# Reading a nanobody interface, one mutant at a time

The target is a bacterial DUF1858 domain-containing protein: MDKTTVSGGQQILPEMTVLDVVSRYKATQVVFKHYDRQAGECICCQALFETLETVAEKYGLNLEKLMADLEAAAG

The starting nanobody, numbered sequentially along its chain rather than by an antibody scheme, is: DVQLVESGGGLVQPGGSLRLSCAASGFDDSINLMGWFRQAPGKEREFIGAIVLFMDATYYAVSEKGRFTISRDNSKNTLYLQMNSLRPEDTAVYYCAAQVGGGHSPDPEYWDYWGQGTLVTVSS

Backbone model:
Amino acid sequence: MDKTTVSGGQQILPEMTVLDVVSRYKATQVVFKHYDRQAGECICCQALFETLETVAEKYGLNLEKLMADLEAAAG
Amino acid sequence: DVQLVESGGGLVQPGGSLRLSCAASGFDDSINLMGWFRQAPGKEREFIGAIVLFMDATYYAVSEKGRFTISRDNSKNTLYLQMNSLRPEDTAVYYCAAQVGGGHSPDPEYWDYWGQGTLVTVSS
């Protein structure tokens, strides 16, 4: 199954890993860099194989806002 | 044809250092991740760490913090594993591997291409 298949017109899903997102949509790297300031560390370096849900929980981020920002970068 | 060829293994004394190389060829743009694994006698393959080929991001397994460094030379398509402060328990066959697309985990079953392995023996 292709992890980039979305329901309701979304391309980014909460169960996708950080690696999955940046590999599929390389422009999303800059979004993770912006969120690094809130996380206090490099998300792509420290949470590469974690899902977006887990990343949001781990770093106290708003998952819906994160996903919206990633969607906008993915195009 | 995708090929991964490891080199640099050998016998080294405890406390010593060794740098492994992995020459990569035949990659297309679907391959986004390279990494290192090792397999000690009687054990399963153990993930060491990985580098994302299109960005400056290196990920390390928690158990390998501080002694091992992954780097690469883009001009030669070569991945390196620098191992310092080696211990007898580091004795293993070390494998270079590559993963197509995005991975779900570092488990070996998600990695698409593998080298032949290079033996590192840490013994006095």

Every structure and outcome here is computed rather than measured, with each effect drawn from a comparison of predicted interfaces.

## CDR2 and the target's C44 to F49 stretch

The first mutant is Y59W, in the binder's CDR2 loop. In the starting design, our incumbent, this tyrosine rests against the target's Q46, L48 and F49. The mutant is a much poorer predicted binder. Tryptophan reaches the same target residues, so the contacts alone do not explain the drop. Its larger ring system may simply fit the space less comfortably.

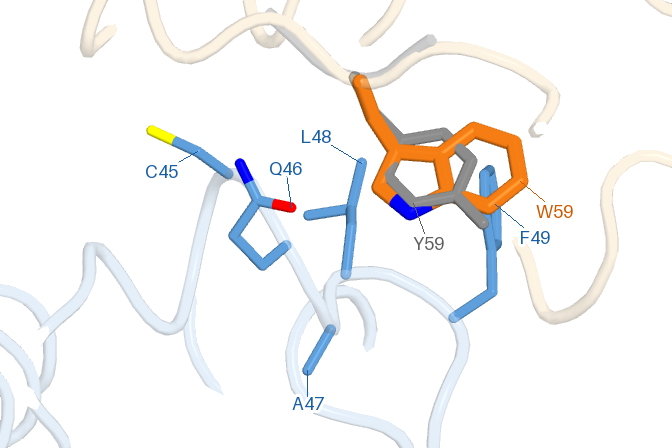
Y59W, with the old side chain in gray, the new one in orange and target residues C45 to F49 in blue. In every panel, a dashed line is a polar contact in that particular model; the discussion ignores those that don't recur across predictions.

Y59V puts a small, branched side chain in place of the same tyrosine on the target's Q46, L48 and F49. It is predicted to impair binding severely. Valine keeps target L48 and picks up C45, but loses Q46 and F49, while the binder's A57 comes away from target C44. Taken with the tryptophan result, this suggests that the site suits the particular reach and shape of tyrosine.

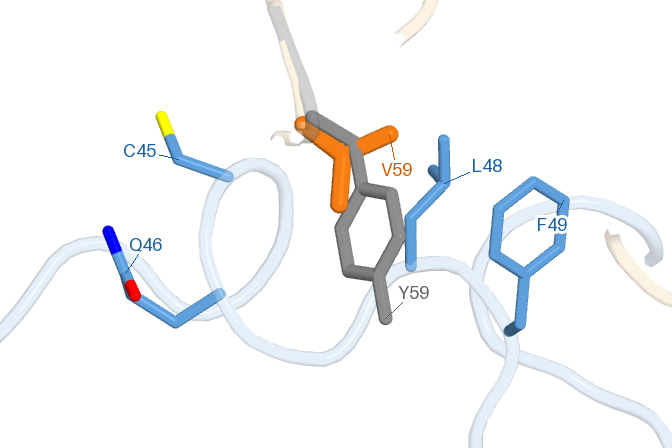
Y59V beside target residues C45, Q46, L48 and F49.

M55F replaces a CDR2 methionine that lies against the target's V22, Q29 and C44. It comes out behind the incumbent in the prediction. Phenylalanine keeps all of those partners, leaving no lost contact to blame. Perhaps the flexible methionine follows this surface better than a rigid ring can.

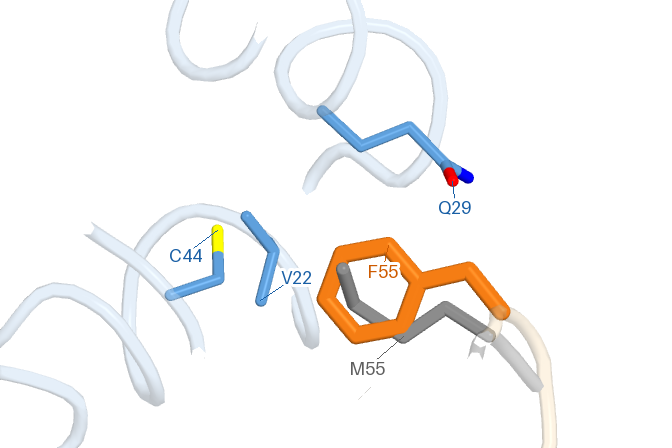
M55F with target residues V22, Q29 and C44.

## Around the target's L19 to Q29 region

L33V/S105Y changes two binder loops at once. L33, in CDR1, sits against the target's L19 and F49, whereas S105, in CDR3, only grazes F49. By the model, this mutant is far less likely to bind. It cannot be placed reliably on the target, so there are no new contacts to interpret. Valine may be too short or tyrosine too bulky, but the pair does not separate those possibilities.

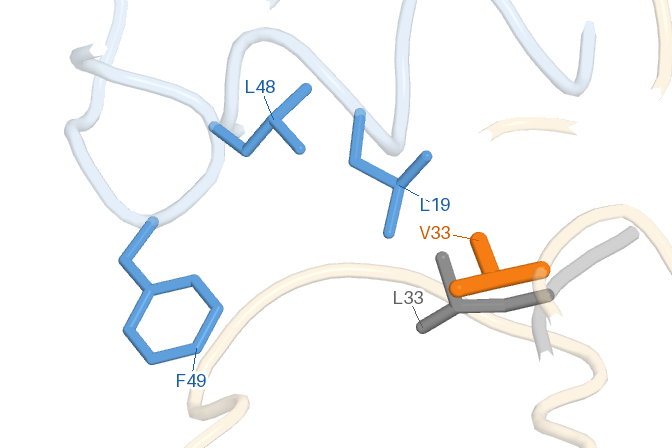
The L33V replacement near target residues L19, L48 and F49.

F54W enlarges a CDR2 phenylalanine that lies across the target's helical residues V22, S23, K26 and Q29. The prediction puts it far behind the incumbent. Tryptophan retains target V22, S23 and K26 but gives up Q29, and the binder's A57 loses target C44. That second loss suggests that making room for the larger ring shifts other parts of CDR2.

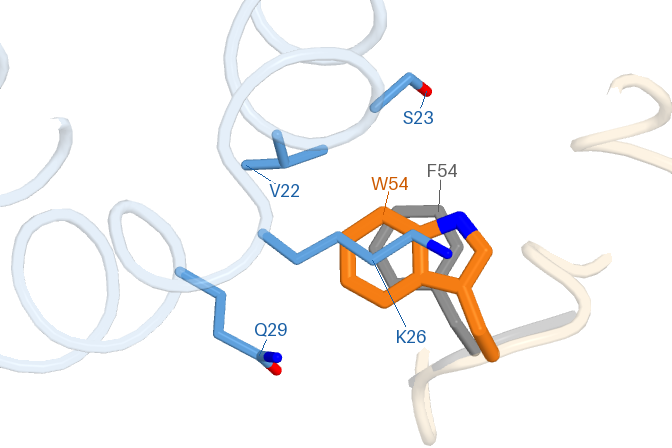
F54W against target residues V22, S23, K26 and Q29.

In L33M/S105I, a flexible methionine replaces the leucine on target L19 and F49, and an isoleucine replaces the serine at the edge of F49. The result is a much poorer predicted binder, with no dependable bound arrangement. Both new side chains are hydrophobic, so nonpolar character alone is apparently not enough near this patch. Either replacement could be responsible.

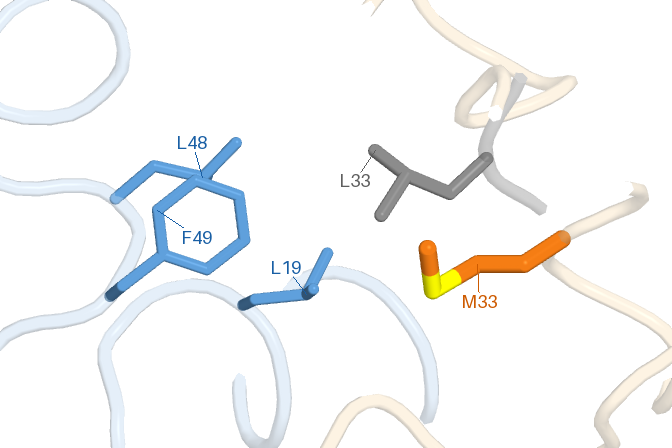
The L33M replacement with target residues L19, L48 and F49.

N32G/S105T alters two lightly engaged positions: N32 in CDR1 brushes the target's S23 and K26, and S105 brushes its F49. The pair is predicted to impair binding greatly, and the model finds no convincing way to dock it. Such faint original contacts do not account for so large an effect. Glycine might loosen CDR1, or the branched threonine might disturb CDR3.

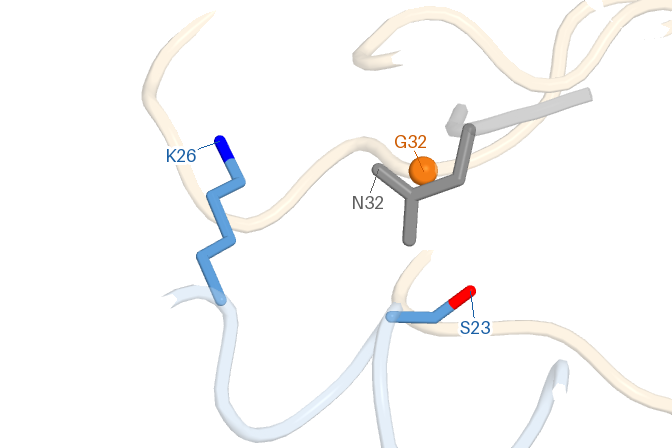
The N32G replacement beside target residues S23 and K26.

L33Y/S105F brings aromatic rings to both the leucine's site on target L19 and F49 and the serine's site beside F49. This mutant is far less likely to bind, by the model, and its position on the target is uncertain. Crowding is a plausible cause. However, every replacement of binder L33 or S105 has come with a second change, so neither position can be blamed alone.

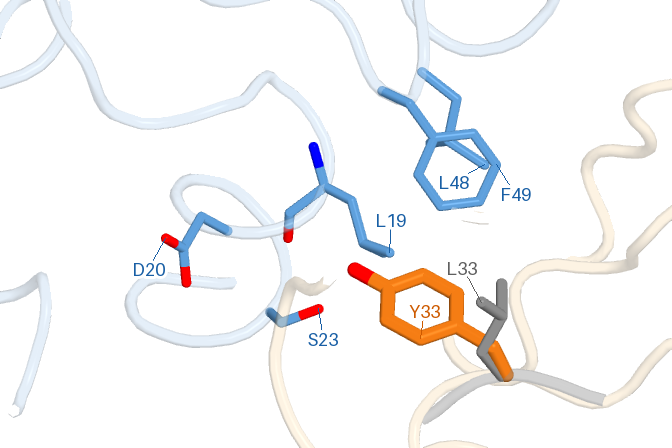
The L33Y replacement, overlaid on the incumbent's pose, with target residues L19, D20, S23, L48 and F49.

## CDR3 and CDR2 near the target's T17 and F49

Y59W/G103I combines tryptophan at the tyrosine's site on target Q46, L48 and F49 with a replacement in CDR3. There, the backbone of G103 forms a hydrogen bond to the target's T17. The mutant comes out far behind in the prediction, and no trustworthy complex emerges. Y59W is already very costly by itself, so all we learn about G103I is that it does not rescue it.

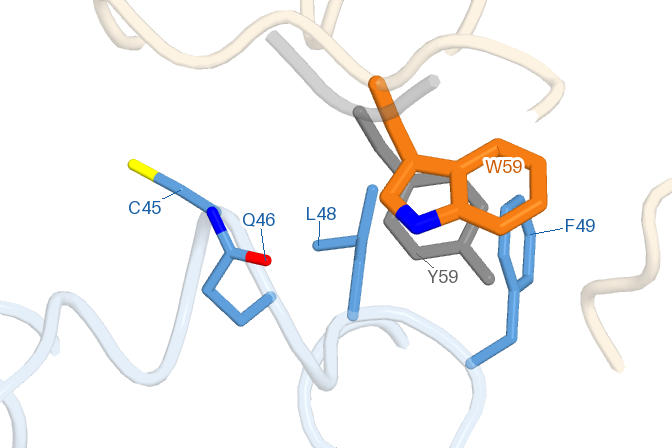
The Y59W replacement among target residues C45, Q46, L48 and F49.

P106N exchanges a CDR3 proline, which leans on the target's F49, for a polar asparagine. It is a much poorer predicted binder, for which the model cannot settle on a binding position. Proline both restrains the backbone and offers a nonpolar ring to an aromatic neighbor. Asparagine probably fills neither role.

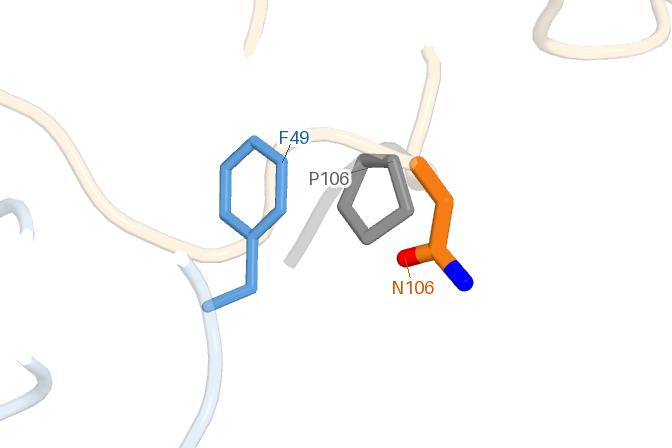
P106N, overlaid on the incumbent's pose, next to target residue F49.

M55L/P106W puts leucine where the methionine meets target V22, Q29 and C44, and tryptophan where the proline meets target F49. Together they are predicted to impair binding severely. The modelled complex is too uncertain to show new contacts. Both positions are sensitive to single replacements, so each may contribute, perhaps through a poorer fit at 55 and a less restrained loop at 106.

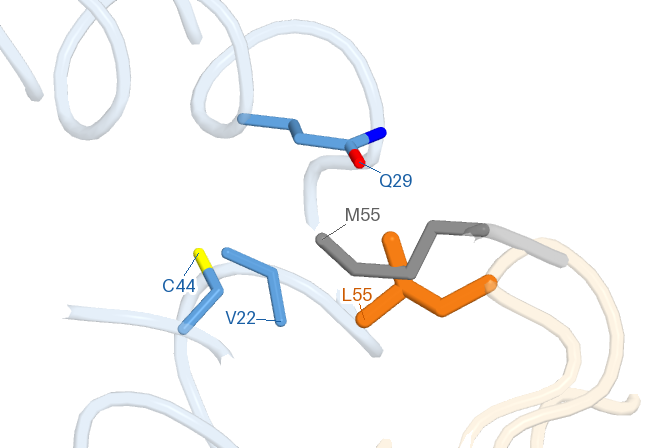
The M55L replacement with target residues V22, Q29 and C44.

H104Q replaces a CDR3 histidine that makes only glancing contact with the target's T17 and F49. It is a better predicted binder and becomes the incumbent, so H104Q is carried forward. Glutamine still skims T17 and F49 and now also reaches lightly toward target D20. A flexible amide may suit this partly polar edge better than a ring, although such faint contacts offer little firm explanation.

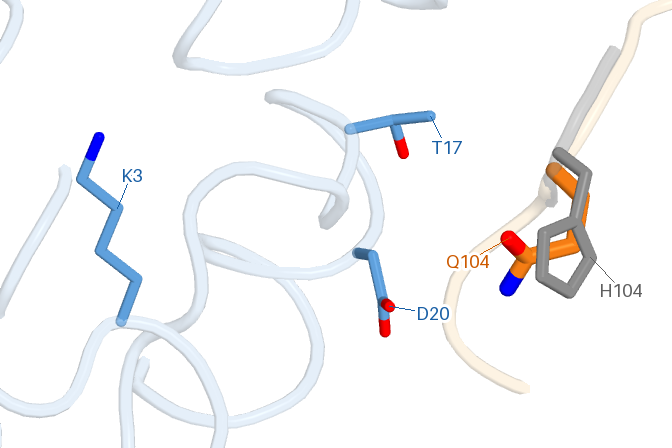
H104Q with target residues K3, T17 and D20.

G102I/G103Y gives large side chains to two CDR3 glycines. G102 grazes the target's L19, D20 and S23, and G103 makes the backbone hydrogen bond to its T17. The mutant falls behind the incumbent in the prediction.

I102 finds no lasting partner, and Y103 trades the hydrogen bond for a light touch on target D20. Elsewhere, the binder's V52 and Q104 settle against target L19, and Q104 forms a hydrogen bond to target S23. The loop seems to rearrange, possibly because it needs the backbone freedom of at least one glycine, and the added contacts do not make up the cost.

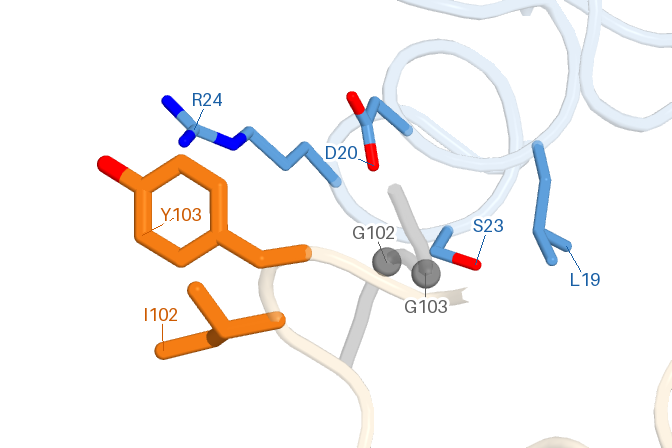
G102I/G103Y near target residues L19, D20, S23 and R24.

## Small side chains across the three loops

A57F places a ring where a CDR2 alanine tucks against the target's C44. By the model, it is far less likely to bind than the incumbent. Phenylalanine touches both target C44 and C45, and the binder's M55 regains a contact with target V22 seen in the starting design. These gains do not explain the outcome, but the gap may be too tight to hold a ring without strain.

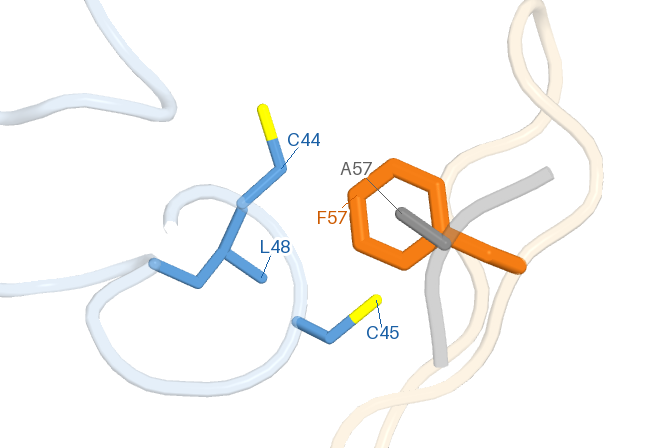
A57F beside target residues C44, C45 and L48.

P106A swaps the proline on target F49 for a small nonpolar residue. It is a poorer predicted binder. Alanine still meets F49, and binder M55 again picks up target V22, but the hydrogen bond from binder G103 to target T17 disappears. The setback is milder than with P106N, though measured against a different incumbent. Alanine plausibly preserves some of proline's packing without its hold on the loop's shape.

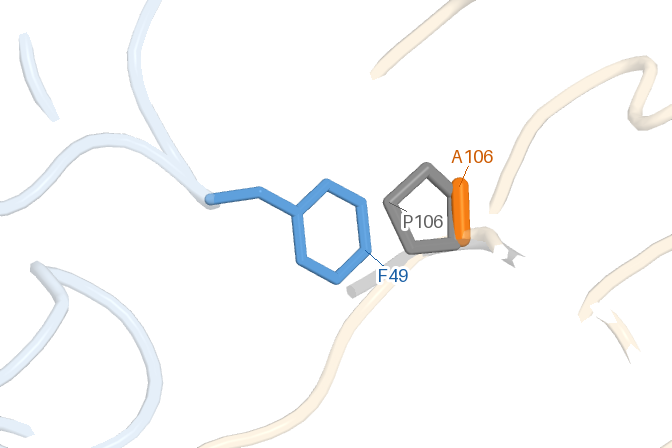
P106A next to target residue F49.

N32A/G102N removes an amide from CDR1 and adds one to CDR3. In the incumbent, N32 lightly touches the target's S23 and K26, and G102 its L19, D20 and S23. The pair is predicted to improve binding, and both replacements join H104Q in the new incumbent.

A32 now brushes only target S23 and N102 only target D20, while binder G103 loses its hydrogen bond to target T17. The contacts give no clear reason for the gain. A more favorable loop shape is possible, but neither replacement can take the credit separately.

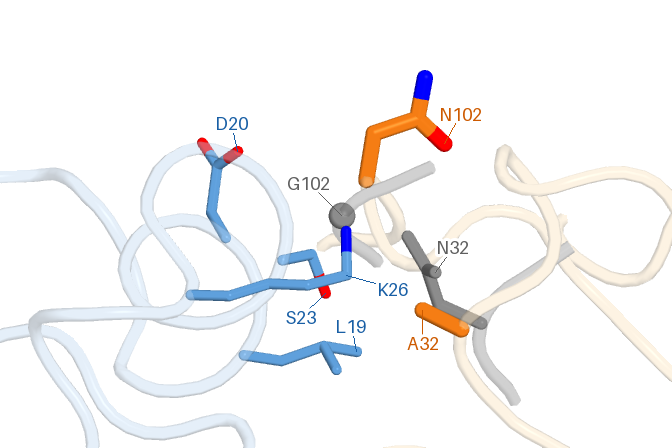
N32A/G102N with target residues L19, D20, S23 and K26.

## The interface as a whole

The best design overall is N32A/G102N/H104Q, a better predicted binder than the starting nanobody, with a confidently modelled interface. Its sequence is: DVQLVESGGGLVQPGGSLRLSCAASGFDDSIALMGWFRQAPGKEREFIGAIVLFMDATYYAVSEKGRFTISRDNSKNTLYLQMNSLRPEDTAVYYCAAQVGNGQSPDPEYWDYWGQGTLVTVSS

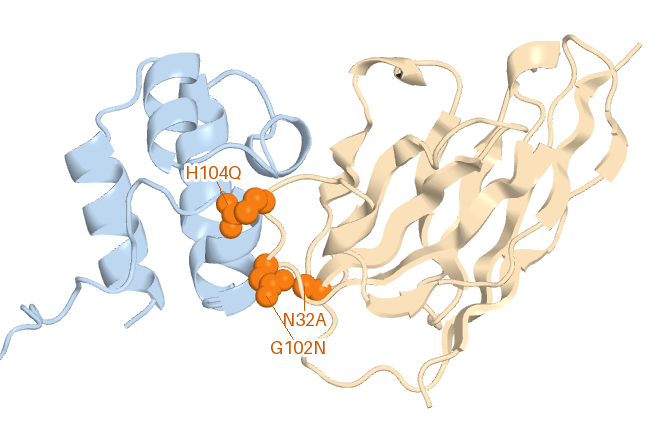
The whole final complex, with the target in pale blue, the binder in pale orange and the side chains that differ from the start as orange spheres.

The predictions favor a closely fitted, largely nonpolar interface carried mainly by CDR2. The binder's F54 lies on target V22, S23 and K26, its M55 on Q29 and C44, its A57 on C44, and its Y59 on Q46, L48 and F49. Among the side chains tried, they prefer a single aromatic ring at 54 and 59, a flexible methionine at 55 and a small alanine at 57. In CDR3, they favor proline at 106, against target F49.

The binder's L33 on target L19 and V52 on target L48 complete the packing. Keeping these aliphatic residues and the small S105 is the cautious choice, although V52 is never varied and the other two are never varied alone.

The predictions argue against enlarging the packed side chains, shrinking Y59 to valine, or putting bulky residues at both 102 and 103, even where new contacts appear. What they favor is modest change at the lightly touching edge: glutamine at binder position 104, and alanine at 32 together with asparagine at 102.